The target is a TFIIB-type zinc ribbon-containing protein from Methanomicrobia: MEEDFSIEPDEKMIKVCPVCGNSDLYYEAGGYMGMVYHCKNCGYIGSLVVEANEEMIKKIKEDYRSEKDKKNE

The starting binder is a nanobody (VHH), numbered sequentially rather than by an antibody scheme: EVQLVESGGGLVQPGGSLRLSCAASGGTFSTGVYGWFRQAPGKEREFVAAIRVSLDMTAYADSVKGRFTISADNSKNTAYLQMNSLKPEDTAVYYCAKIKANNPNDWGQGTLVTVSS

Predicted starting complex, target first:
């Protein structure tokens, strides 16, 4: 009797680089700067990470590409 | 080549509040990651807070969580650091930076905050 058709938002949030949107991050602890993330794709180093769904990741990647196009090569 | 101008520093008593501003020009503000850093005399520059403007995502150093708030106003191309419950150990020159991948950050000139009786 408990056949519910559930329509739930399917928002999977993953940690991505705030600059380029890539998820290839590693975490470094114990430095004098504290705990920081390193992005293997773009070289970002910092404490900020974005927990993002697919739509947010797309936005971050579009922003990154737009900035690179201003100073190409 | 974003130009950053900090303002809002000054002398304040312990327990007081200040709001720092970082006005950005020469780039696209809304796509940026901006941070506040500070350097006390004789110490290394340390991270305070950061924000990714377009998604309003923030991070804070443990020493300032619950007391400081970073924010951004895209219509004014300005990032803010609201500093509450200030302590003498918060005394430092505060720098705004635009955080960039594989490039040196763009830095402001700094604004002095002194917390003292």
């Amino acid at each position: 009797m408990e056949e519910d058709f559930s329509i739930e938002p399917d928002e999977k949030m993953i940690k991505v680089c705030p600059v380029c949107g890539n998820s290839d991050l590693y975490y470094e602890a114990g430095g004098y700067m504290g705990m920081v993330y390193h992005c293997k794709n773009c070289g970002y180093i910092g404490s900020l990470v974005v927990e993002a769904n697919e739509e947010m990741i797309k936005k971050i990647k579009e922003d990154y590409r737009s900035e690179k196009d201003k100073k190409n090569e | 080549e974003v130009q950053l101008v900090e303002s809002g520093g000054g002398l304040v008593q312990p327990g007081g509040s200040l709001r720092l501003s970082c006005a950005a020009s020469g780039g696209t503000f809304s796509t940026g990651v901006y941070g506040w850093f500070r350097q006390a005399p004789g110490k290394e520059r340390e991270f305070v807070a950061a924000i990714r403007v377009s998604l309003d995502m923030t991070a804070y150093a443990d020493s300032v969580k619950g007391r400081f708030t970073i924010s951004a106003d895209n219509s004014k191309n300005t990032a803010y650091l609201q500093m509450n419950s200030l302590k003498p150990e918060d005394t430092a020159v505060y720098y705004c930076a635009k955080i960039k991948a594989n490039n040196p950050n763009d830095w402001g000139q700094g604004t002095l905050v002194t917390v003292s009786s």

Every structure and outcome here comes from computational prediction, with nothing measured in a laboratory.

## Trial 1: R52Y, A101P

In the binder's CDR2, Arg52 forms a salt bridge with target Asp63, hydrogen-bonds to the Pro18 backbone and rests against Ile60. In CDR3, Ala101 lies against target Cys42. The R52Y, A101P variant is predicted to perform worse than the current lead, here the starting design, and is dropped. The model cannot place it reliably. Tyrosine gives up the positive charge and proline constrains the backbone, so either could be responsible.

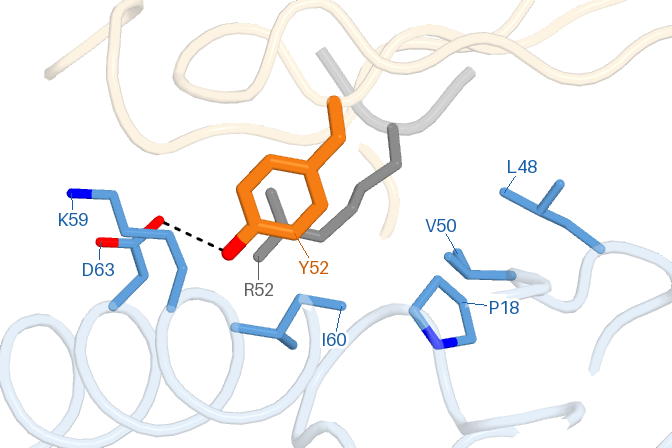
R52Y near target Pro18, Ile60 and Asp63, with the old side chain gray, the new one orange and target residues blue. The close-ups each come from a single predicted structure, whose polar contacts are dashed; the text goes by what most predictions agree on, which may be fewer bonds.

## Trial 2: K100Y

Binder Lys100, in CDR3, has no lasting contact with the target. With K100Y, predicted affinity holds roughly steady, and the lead is unchanged. The tyrosine only grazes target Tyr44. Binder Ala101 gains contact with Tyr44, while binder Lys98 loses its salt bridge to target Glu67, so gain and loss may cancel.

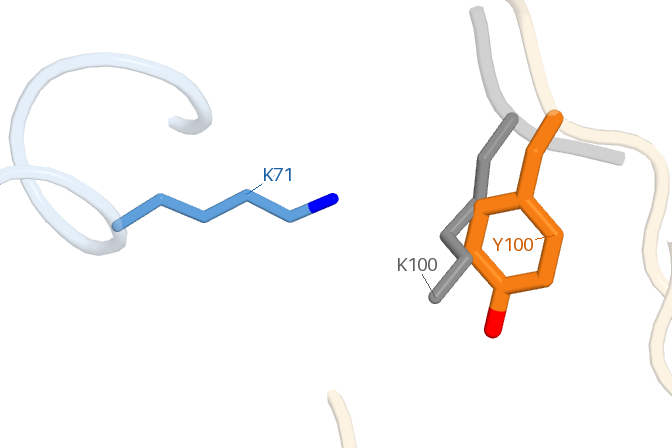
K100Y with target Lys71.

## Trial 3: V33Y, L55K, N102D

Binder Val33, in CDR1, touches target Pro18. Leu55, in CDR2, sits against the target's helical Met56 and Ile60, and Asn102, in CDR3, hydrogen-bonds to the target's Cys42 backbone. Together, V33Y, L55K and N102D sharply decrease predicted affinity and are discarded. No dependable pose emerges. A charge on a hydrophobic patch is a plausible cause, but the mutations cannot be separated.

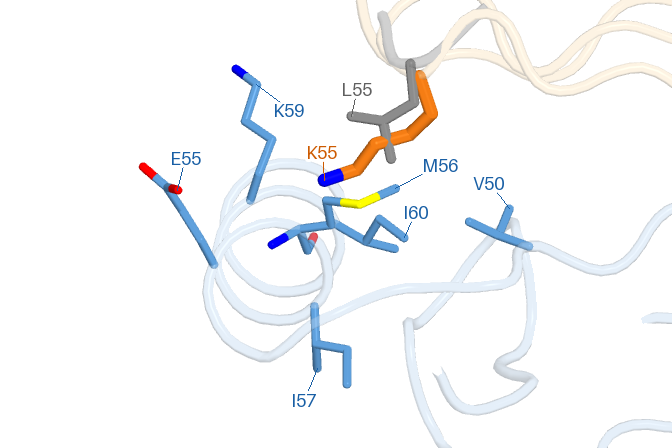
L55K laid onto the earlier design's pose, near target Met56, Lys59 and Ile60.

## Trial 4: A101L

Binder Ala101 meets target Cys42 with just a methyl group. If the binder acquires A101L, the complex is expected to be less stable, so alanine stays. The variant's position on the target is uncertain. Leucine is also nonpolar, which suggests that its extra bulk is the difficulty.

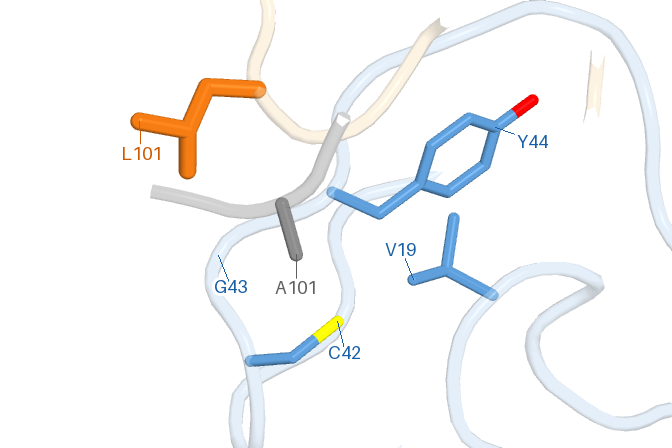
A101L beside target Val19, Cys42, Gly43 and Tyr44.

## Trial 5: L55N

Binder Leu55 covers target Met56 and Ile60. Bearing L55N alone, the binder is predicted to bind much less strongly, and the mutation is rejected. No convincing complex forms in the model. Asparagine is close to leucine in size, so the likely problem is a polar amide facing hydrocarbon and sulfur, which offer it little hydrogen bonding.

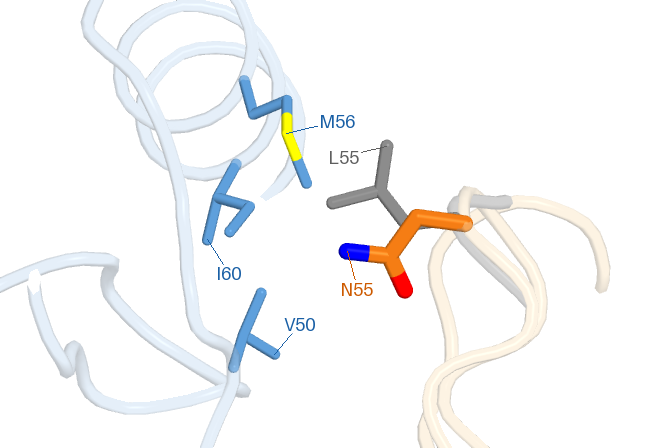
L55N laid onto the earlier design's pose, beside target Val50, Met56 and Ile60.

## Trial 6: L55P, A59K, K98L

Besides Leu55 on its hydrophobic patch, this trial changes binder Ala59, a CDR2 residue touching target Leu48, and binder Lys98, paired with target Glu67. The L55P, A59K, K98L variant performs worse than the current lead in the prediction and is set aside, with no trustworthy pose. Each mutation could hurt: proline shortens the nonpolar reach, lysine brings charge to a leucine, and Leu98 cannot form a salt bridge.

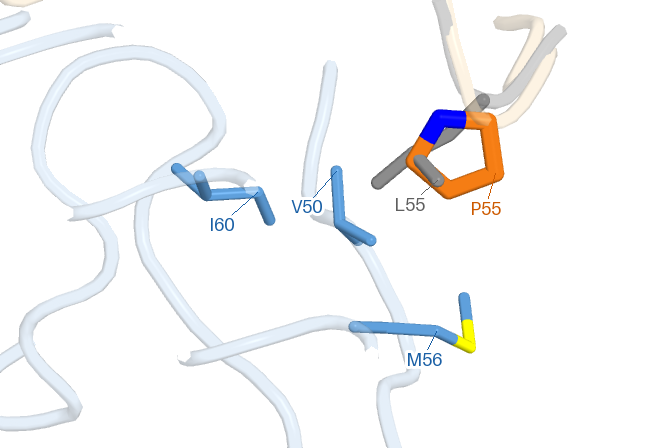
L55P laid onto the earlier design's pose, beside target Val50, Met56 and Ile60.

## Trial 7: L55S

The binder's Leu55, lying on target Met56 and Ile60, is now changed through L55S. Predicted affinity falls steeply, and leucine is retained. The binding mode is unresolved. Serine is both small and polar, and taken with asparagine it suggests that this patch needs substantial nonpolar cover.

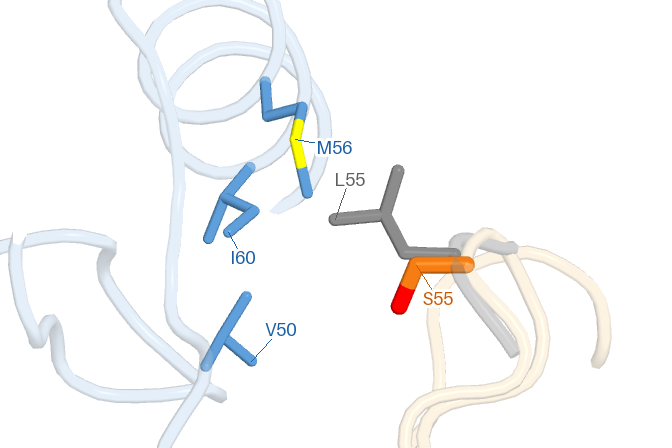
L55S laid onto the earlier design's pose, beside target Val50, Met56 and Ile60.

## Trial 8: S54H

Binder Ser54, in CDR2, only brushes Lys59 and Asp63 on the target helix. The S54H change greatly decreases predicted affinity and is not kept. The model finds no reliable placement. A ring may be hard to accommodate so near the helix, even where the original residue makes little contact.

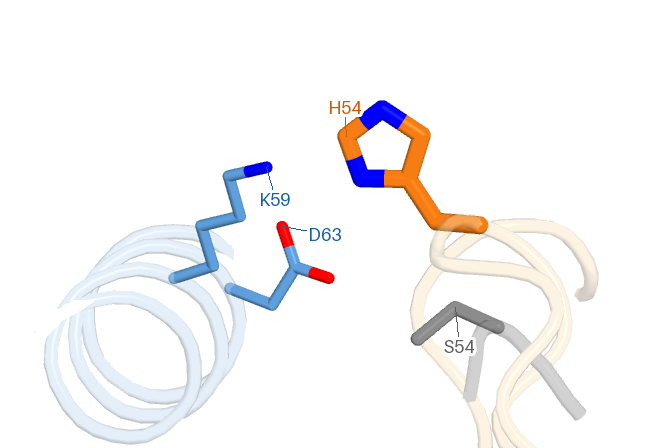
S54H with target Lys59 and Asp63.

## Trial 9: M57S, K100Y, N105Y

Binder Met57, in CDR2, touches target Val50, while Lys100 and Asn105 in CDR3 have no consistent partners. With M57S, K100Y and N105Y, the complex is predicted to be more stable, and this variant becomes the current lead.

Ser57 still touches Val50, Tyr100 remains unengaged, and Tyr105 hydrogen-bonds to the backbone of target Ile45. Binder Ala101 gains target Tyr44, and binder Arg52 loses target Ile60. Since K100Y alone was neutral, the smaller residue at 57 or tyrosine's longer reach at 105 is the likelier source, though neither is isolated.

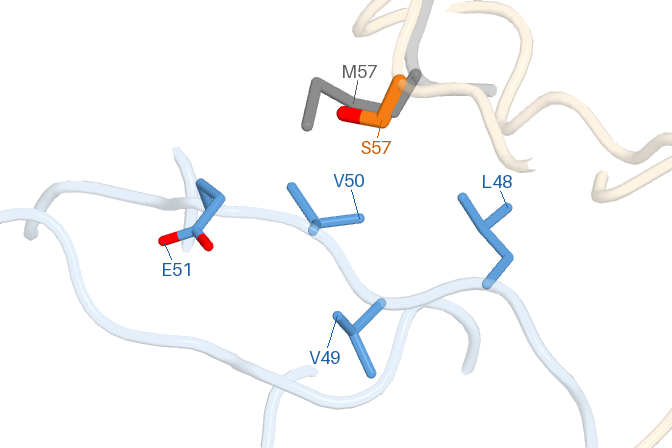
M57S beside target Leu48, Val49, Val50 and Glu51.

## Trial 10: V33T, I99L

Binder Val33 rests on target Pro18, and binder Ile99, in CDR3, on target Tyr44. Bearing V33T and I99L, the binder is expected to bind less strongly, so neither is adopted. Leu99 keeps the Tyr44 contact and binder Tyr105 gains target Met33, but Thr33 merely skims Pro18 and Leu48. Swapping a methyl for a hydroxyl may loosen that nonpolar contact, although leucine's different branching could also matter.

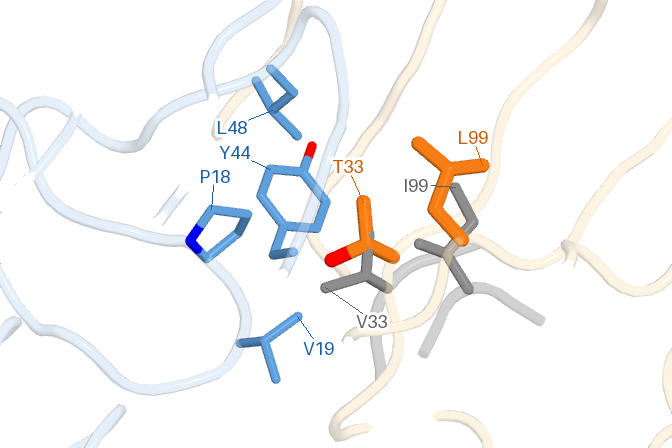
V33T and I99L with target Pro18, Val19, Tyr44 and Leu48.

## Trial 11: S54Y, Y105W

Binder Ser54 lightly touches target Lys59 and Asp63, and binder Tyr105 bonds to the target's Ile45 backbone. The S54Y, Y105W variant is computed to perform worse than the current lead and is dropped. Tyr54 settles against Lys59, but Trp105 finds no stable partner, and binder Asn102 loses a hydrogen bond to the target's Cys42 backbone. The lost bonds, or another ring at 54, may outweigh the added packing.

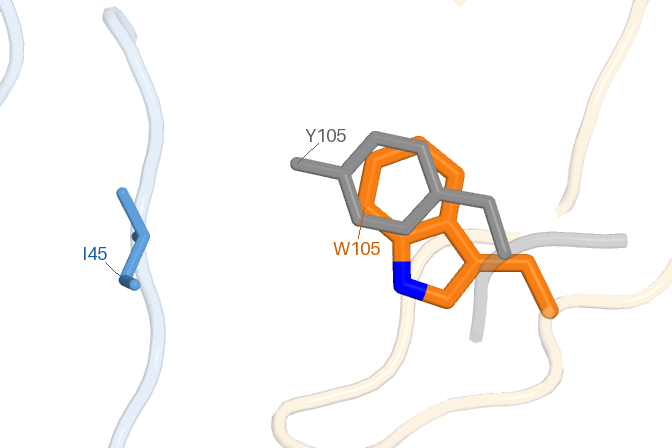
Y105W with target Ile45.

## Trial 12: T31I, A59Y, Y105H

Binder Thr31, in CDR1, lies against target Asp63 and Glu67 and hydrogen-bonds to the latter. Binder Ala59 touches target Leu48, and Tyr105 bonds to the target's Ile45 backbone. With T31I, A59Y and Y105H, predicted affinity falls sharply, and the lead stands. There is no credible pose to inspect. Isoleucine removes a hydroxyl from an acidic surface and tyrosine may crowd Leu48, but the blame cannot be assigned.

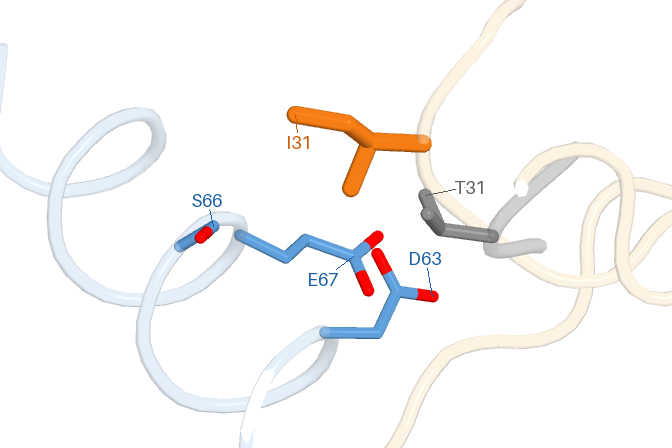
T31I beside target Asp63, Ser66 and Glu67.

## Trial 13: A50G, D56G

In the binder's CDR2, Ala50 contacts target Leu48, while Asp56 has no regular partner. The A50G and D56G changes together increase predicted affinity, and both enter the current lead. Gly50 hardly touches Leu48 and Gly56 stays unengaged, but binder Arg52 now packs against target Ile60 and Asp63. The glycines may let the loop settle closer to the helix, and removing a negative charge may also suit this acidic target.

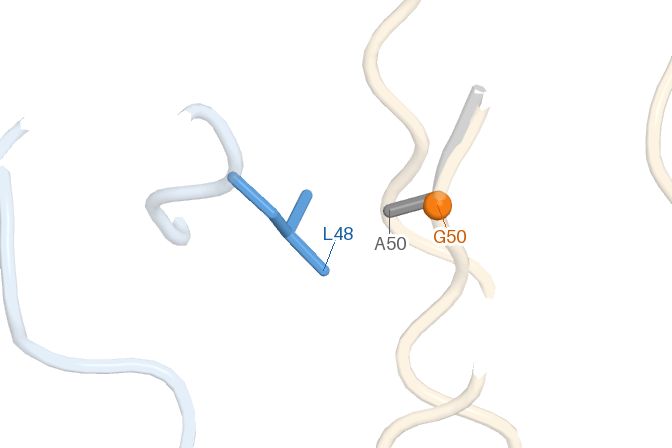
A50G with target Leu48.

## Trial 14: G56D, S57M, Y105N

Binder Gly56 has no steady contact, Ser57 touches target Val50, and Tyr105 bonds to the target's Ile45 backbone. If G56D, S57M and Y105N restore the starting residues, the modelled complex is far less stable, so the lead is kept.

Asp56 and Asn105 engage nothing consistently, while Met57 spreads over target Val50, Ala52, Met56 and Ile60. Binder Val33 and Phe47 gain target Val19 and Leu48, respectively. However, binder Leu55 loses its contact with Ile60, Arg52 its packing on target Pro18, and Phe37 its contact with target Met33. Methionine may be displacing better-placed neighbors, though the other reversions could share the cost.

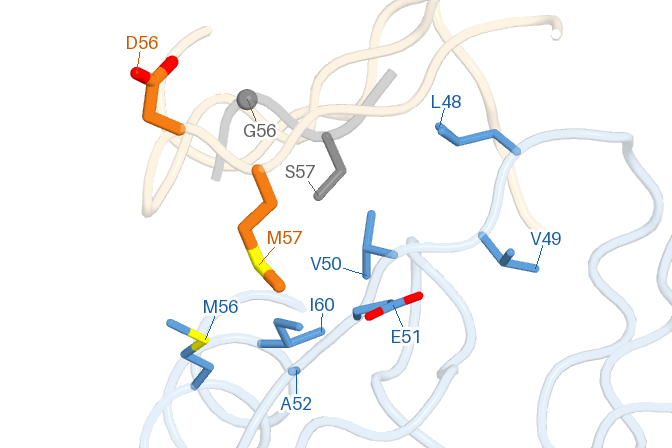
S57M and G56D near target Val50, Ala52, Met56 and Ile60.

## Trial 15: R52K

Binder Arg52 packs against target Pro18, Ile60 and Asp63, with a hydrogen bond to the Pro18 backbone and a salt bridge to Asp63. Bearing R52K, the binder is predicted to bind more strongly and becomes the current lead.

Lys52 keeps the salt bridge and the packing on Ile60 and Asp63, but not the Pro18 contacts. Binder Ser54 gains target Lys59, while binder Phe37 loses target Met33. Lysine's slimmer tip probably fits better while preserving the charge that tyrosine lacked.

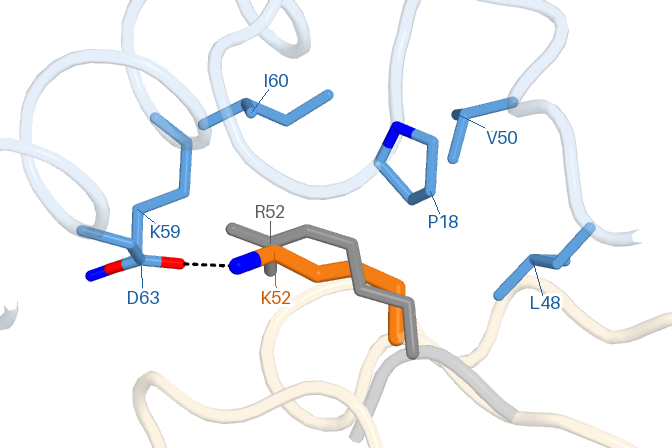
R52K among target Pro18, Lys59, Ile60 and Asp63.

## Trial 16: G32K, A101R

Binder Gly32, in CDR1, just grazes target Glu67, and binder Ala101 touches target Cys42 and Tyr44. The G32K, A101R variant is predicted to perform worse than the current lead and is discarded.

Lys32 forms salt bridges with target Glu67 and Asp69. Arg101 touches target Cys42 and hydrogen-bonds to Tyr64 and the backbones of Tyr44, Asn72 and Glu73. The binder's framework also gains contacts. Yet binder Lys52 loses packing on target Asp63, Asn102 a bond to the target's Cys42 backbone, and Asn103 its contact with target Lys71. Exposed polar contacts compete with water and may not repay this disturbance.

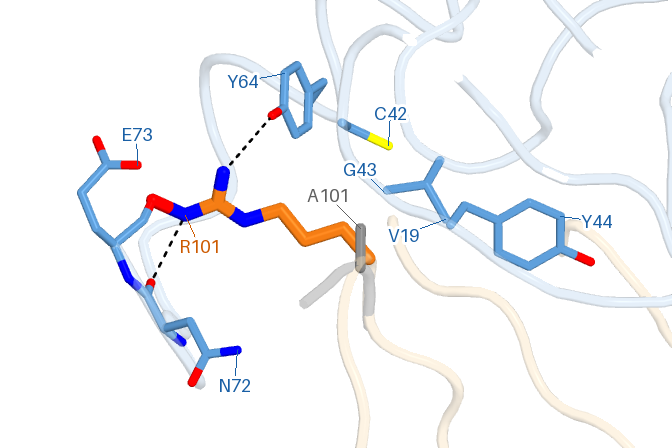
A101R with target Cys42, Tyr44, Tyr64, Asn72 and Glu73.

## Trial 17: P104R, D106N

Neither Pro104 nor Asp106 in the binder's CDR3 holds a contact with the target. With P104R and D106N, predicted affinity rises, and both join the current lead.

The new side chains also lack steady partners. Instead, binder Asn102 and Asn103 pair backbone to backbone with target Cys42 and Gly43, and binder Val33 reaches target Val19. Asn102 gives up its other bond to Cys42, while Ala101 and Asn103 lose target Tyr44 and Lys71, respectively. Removing proline may free the loop to align with the target strand, and the more positive charge may help.

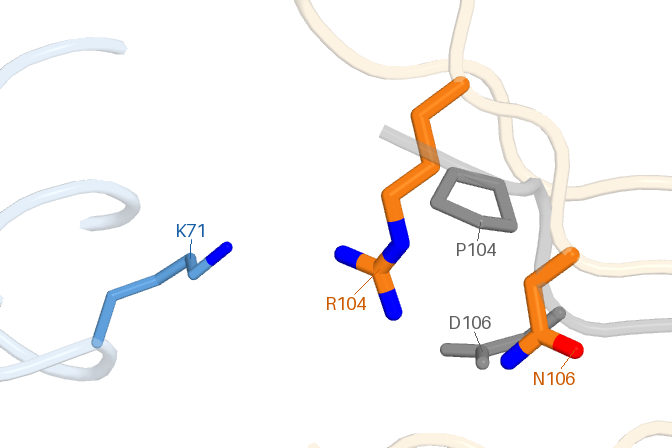
P104R and D106N with target Lys71.

## Trial 18: N102S, Y105H

Binder Asn102 pairs through its backbone with target Cys42, and binder Tyr105 touches target Met35 and bonds to the Ile45 backbone. The N102S and Y105H changes leave predicted affinity about the same, and the lead is unchanged. Ser102 keeps the pairing, which needs no particular side chain. His105 loses tyrosine's contacts, so these appear dispensable here, unless serine compensates.

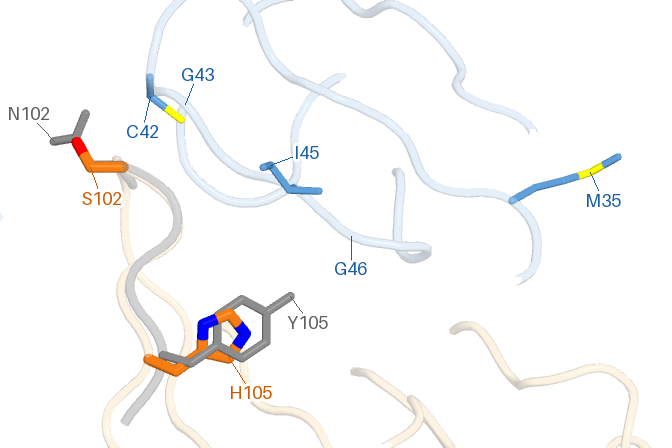
N102S and Y105H near target Met35, Cys42, Gly43 and Ile45.

## Trial 19: V33S, G50R, N103Y

Binder Val33 covers target Pro18 and Val19, and Gly50 sits just at target Leu48. Binder Asn103 pairs with the target's Gly43 backbone and touches Ile45. If the binder acquires V33S, G50R and N103Y, the complex is expected to be much less stable, and the variant is rejected. Its pose cannot be established. Lost nonpolar contact at 33 and added bulk at 50 or 103 are all plausible causes.

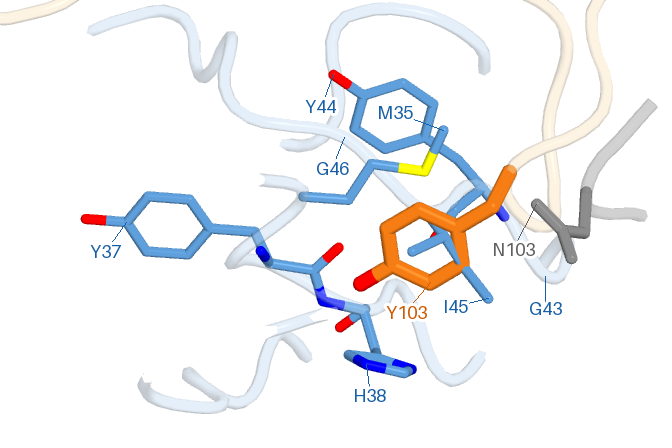
N103Y laid onto the earlier design's pose, near target Met35, Gly43, Tyr44 and Ile45.

## The final design

The best design is the lead from trial 17, carrying A50G, R52K, D56G, M57S, K100Y, P104R, N105Y and D106N. It is predicted to bind far better than the start, with a confidently modelled interface.

Its sequence is: EVQLVESGGGLVQPGGSLRLSCAASGGTFSTGVYGWFRQAPGKEREFVAGIKVSLGSTAYADSVKGRFTISADNSKNTAYLQMNSLKPEDTAVYYCAKIYANNRYNWGQGTLVTVSS

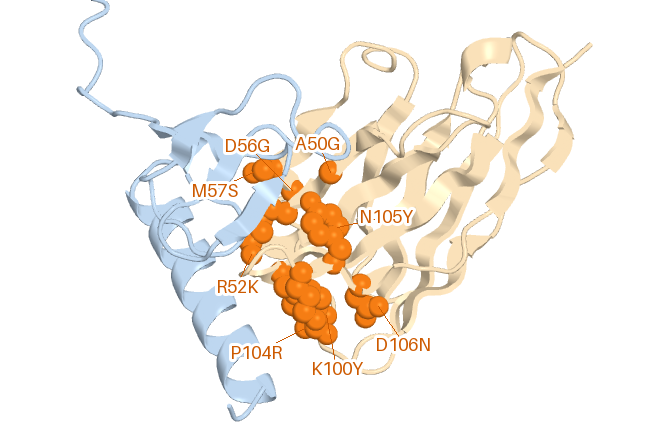
The final complex, with the target pale blue, the binder pale orange and side chains that differ from the start as orange spheres.

At the target helix, the predictions favor hydrophobic cover surrounded by polar partners. Binder Leu55 covers target Met56, Lys59 and Ile60. Binder position 52 suits a positive charge for target Asp63, with lysine preferred to arginine, and in the final model Lys52 also bonds to the target's Pro18 backbone. The small binder Ser54 hydrogen-bonds to Asp63, while binder Thr31 and Lys98 engage target Glu67.

Elsewhere, they favor compact residues and backbone pairing. Binder Val33 covers target Pro18 and Val19, Ala59 meets Leu48, and Ser57 meets Val50, with glycines at binder positions 50 and 56. In CDR3, Ile99 rests on target Tyr44, Ala101 stays small beside target Cys42, and the backbone at 102 and 103 pairs with Cys42 and Gly43. Binder Tyr105 reaches target Met35 and Ile45 but appears replaceable, and framework Arg45, Phe47 and Trp107 surround target Met33.

The clearest things to avoid, by these predictions, are polar residues at binder position 55 and bulk at 54 or 101. Polar replacements at 33 and a return to Asp56 and Met57 are also suspect, though tested only alongside other mutations. Extra contacts that unsettle existing ones are not favored, whereas less negative charge and a better-seated loop appear to be.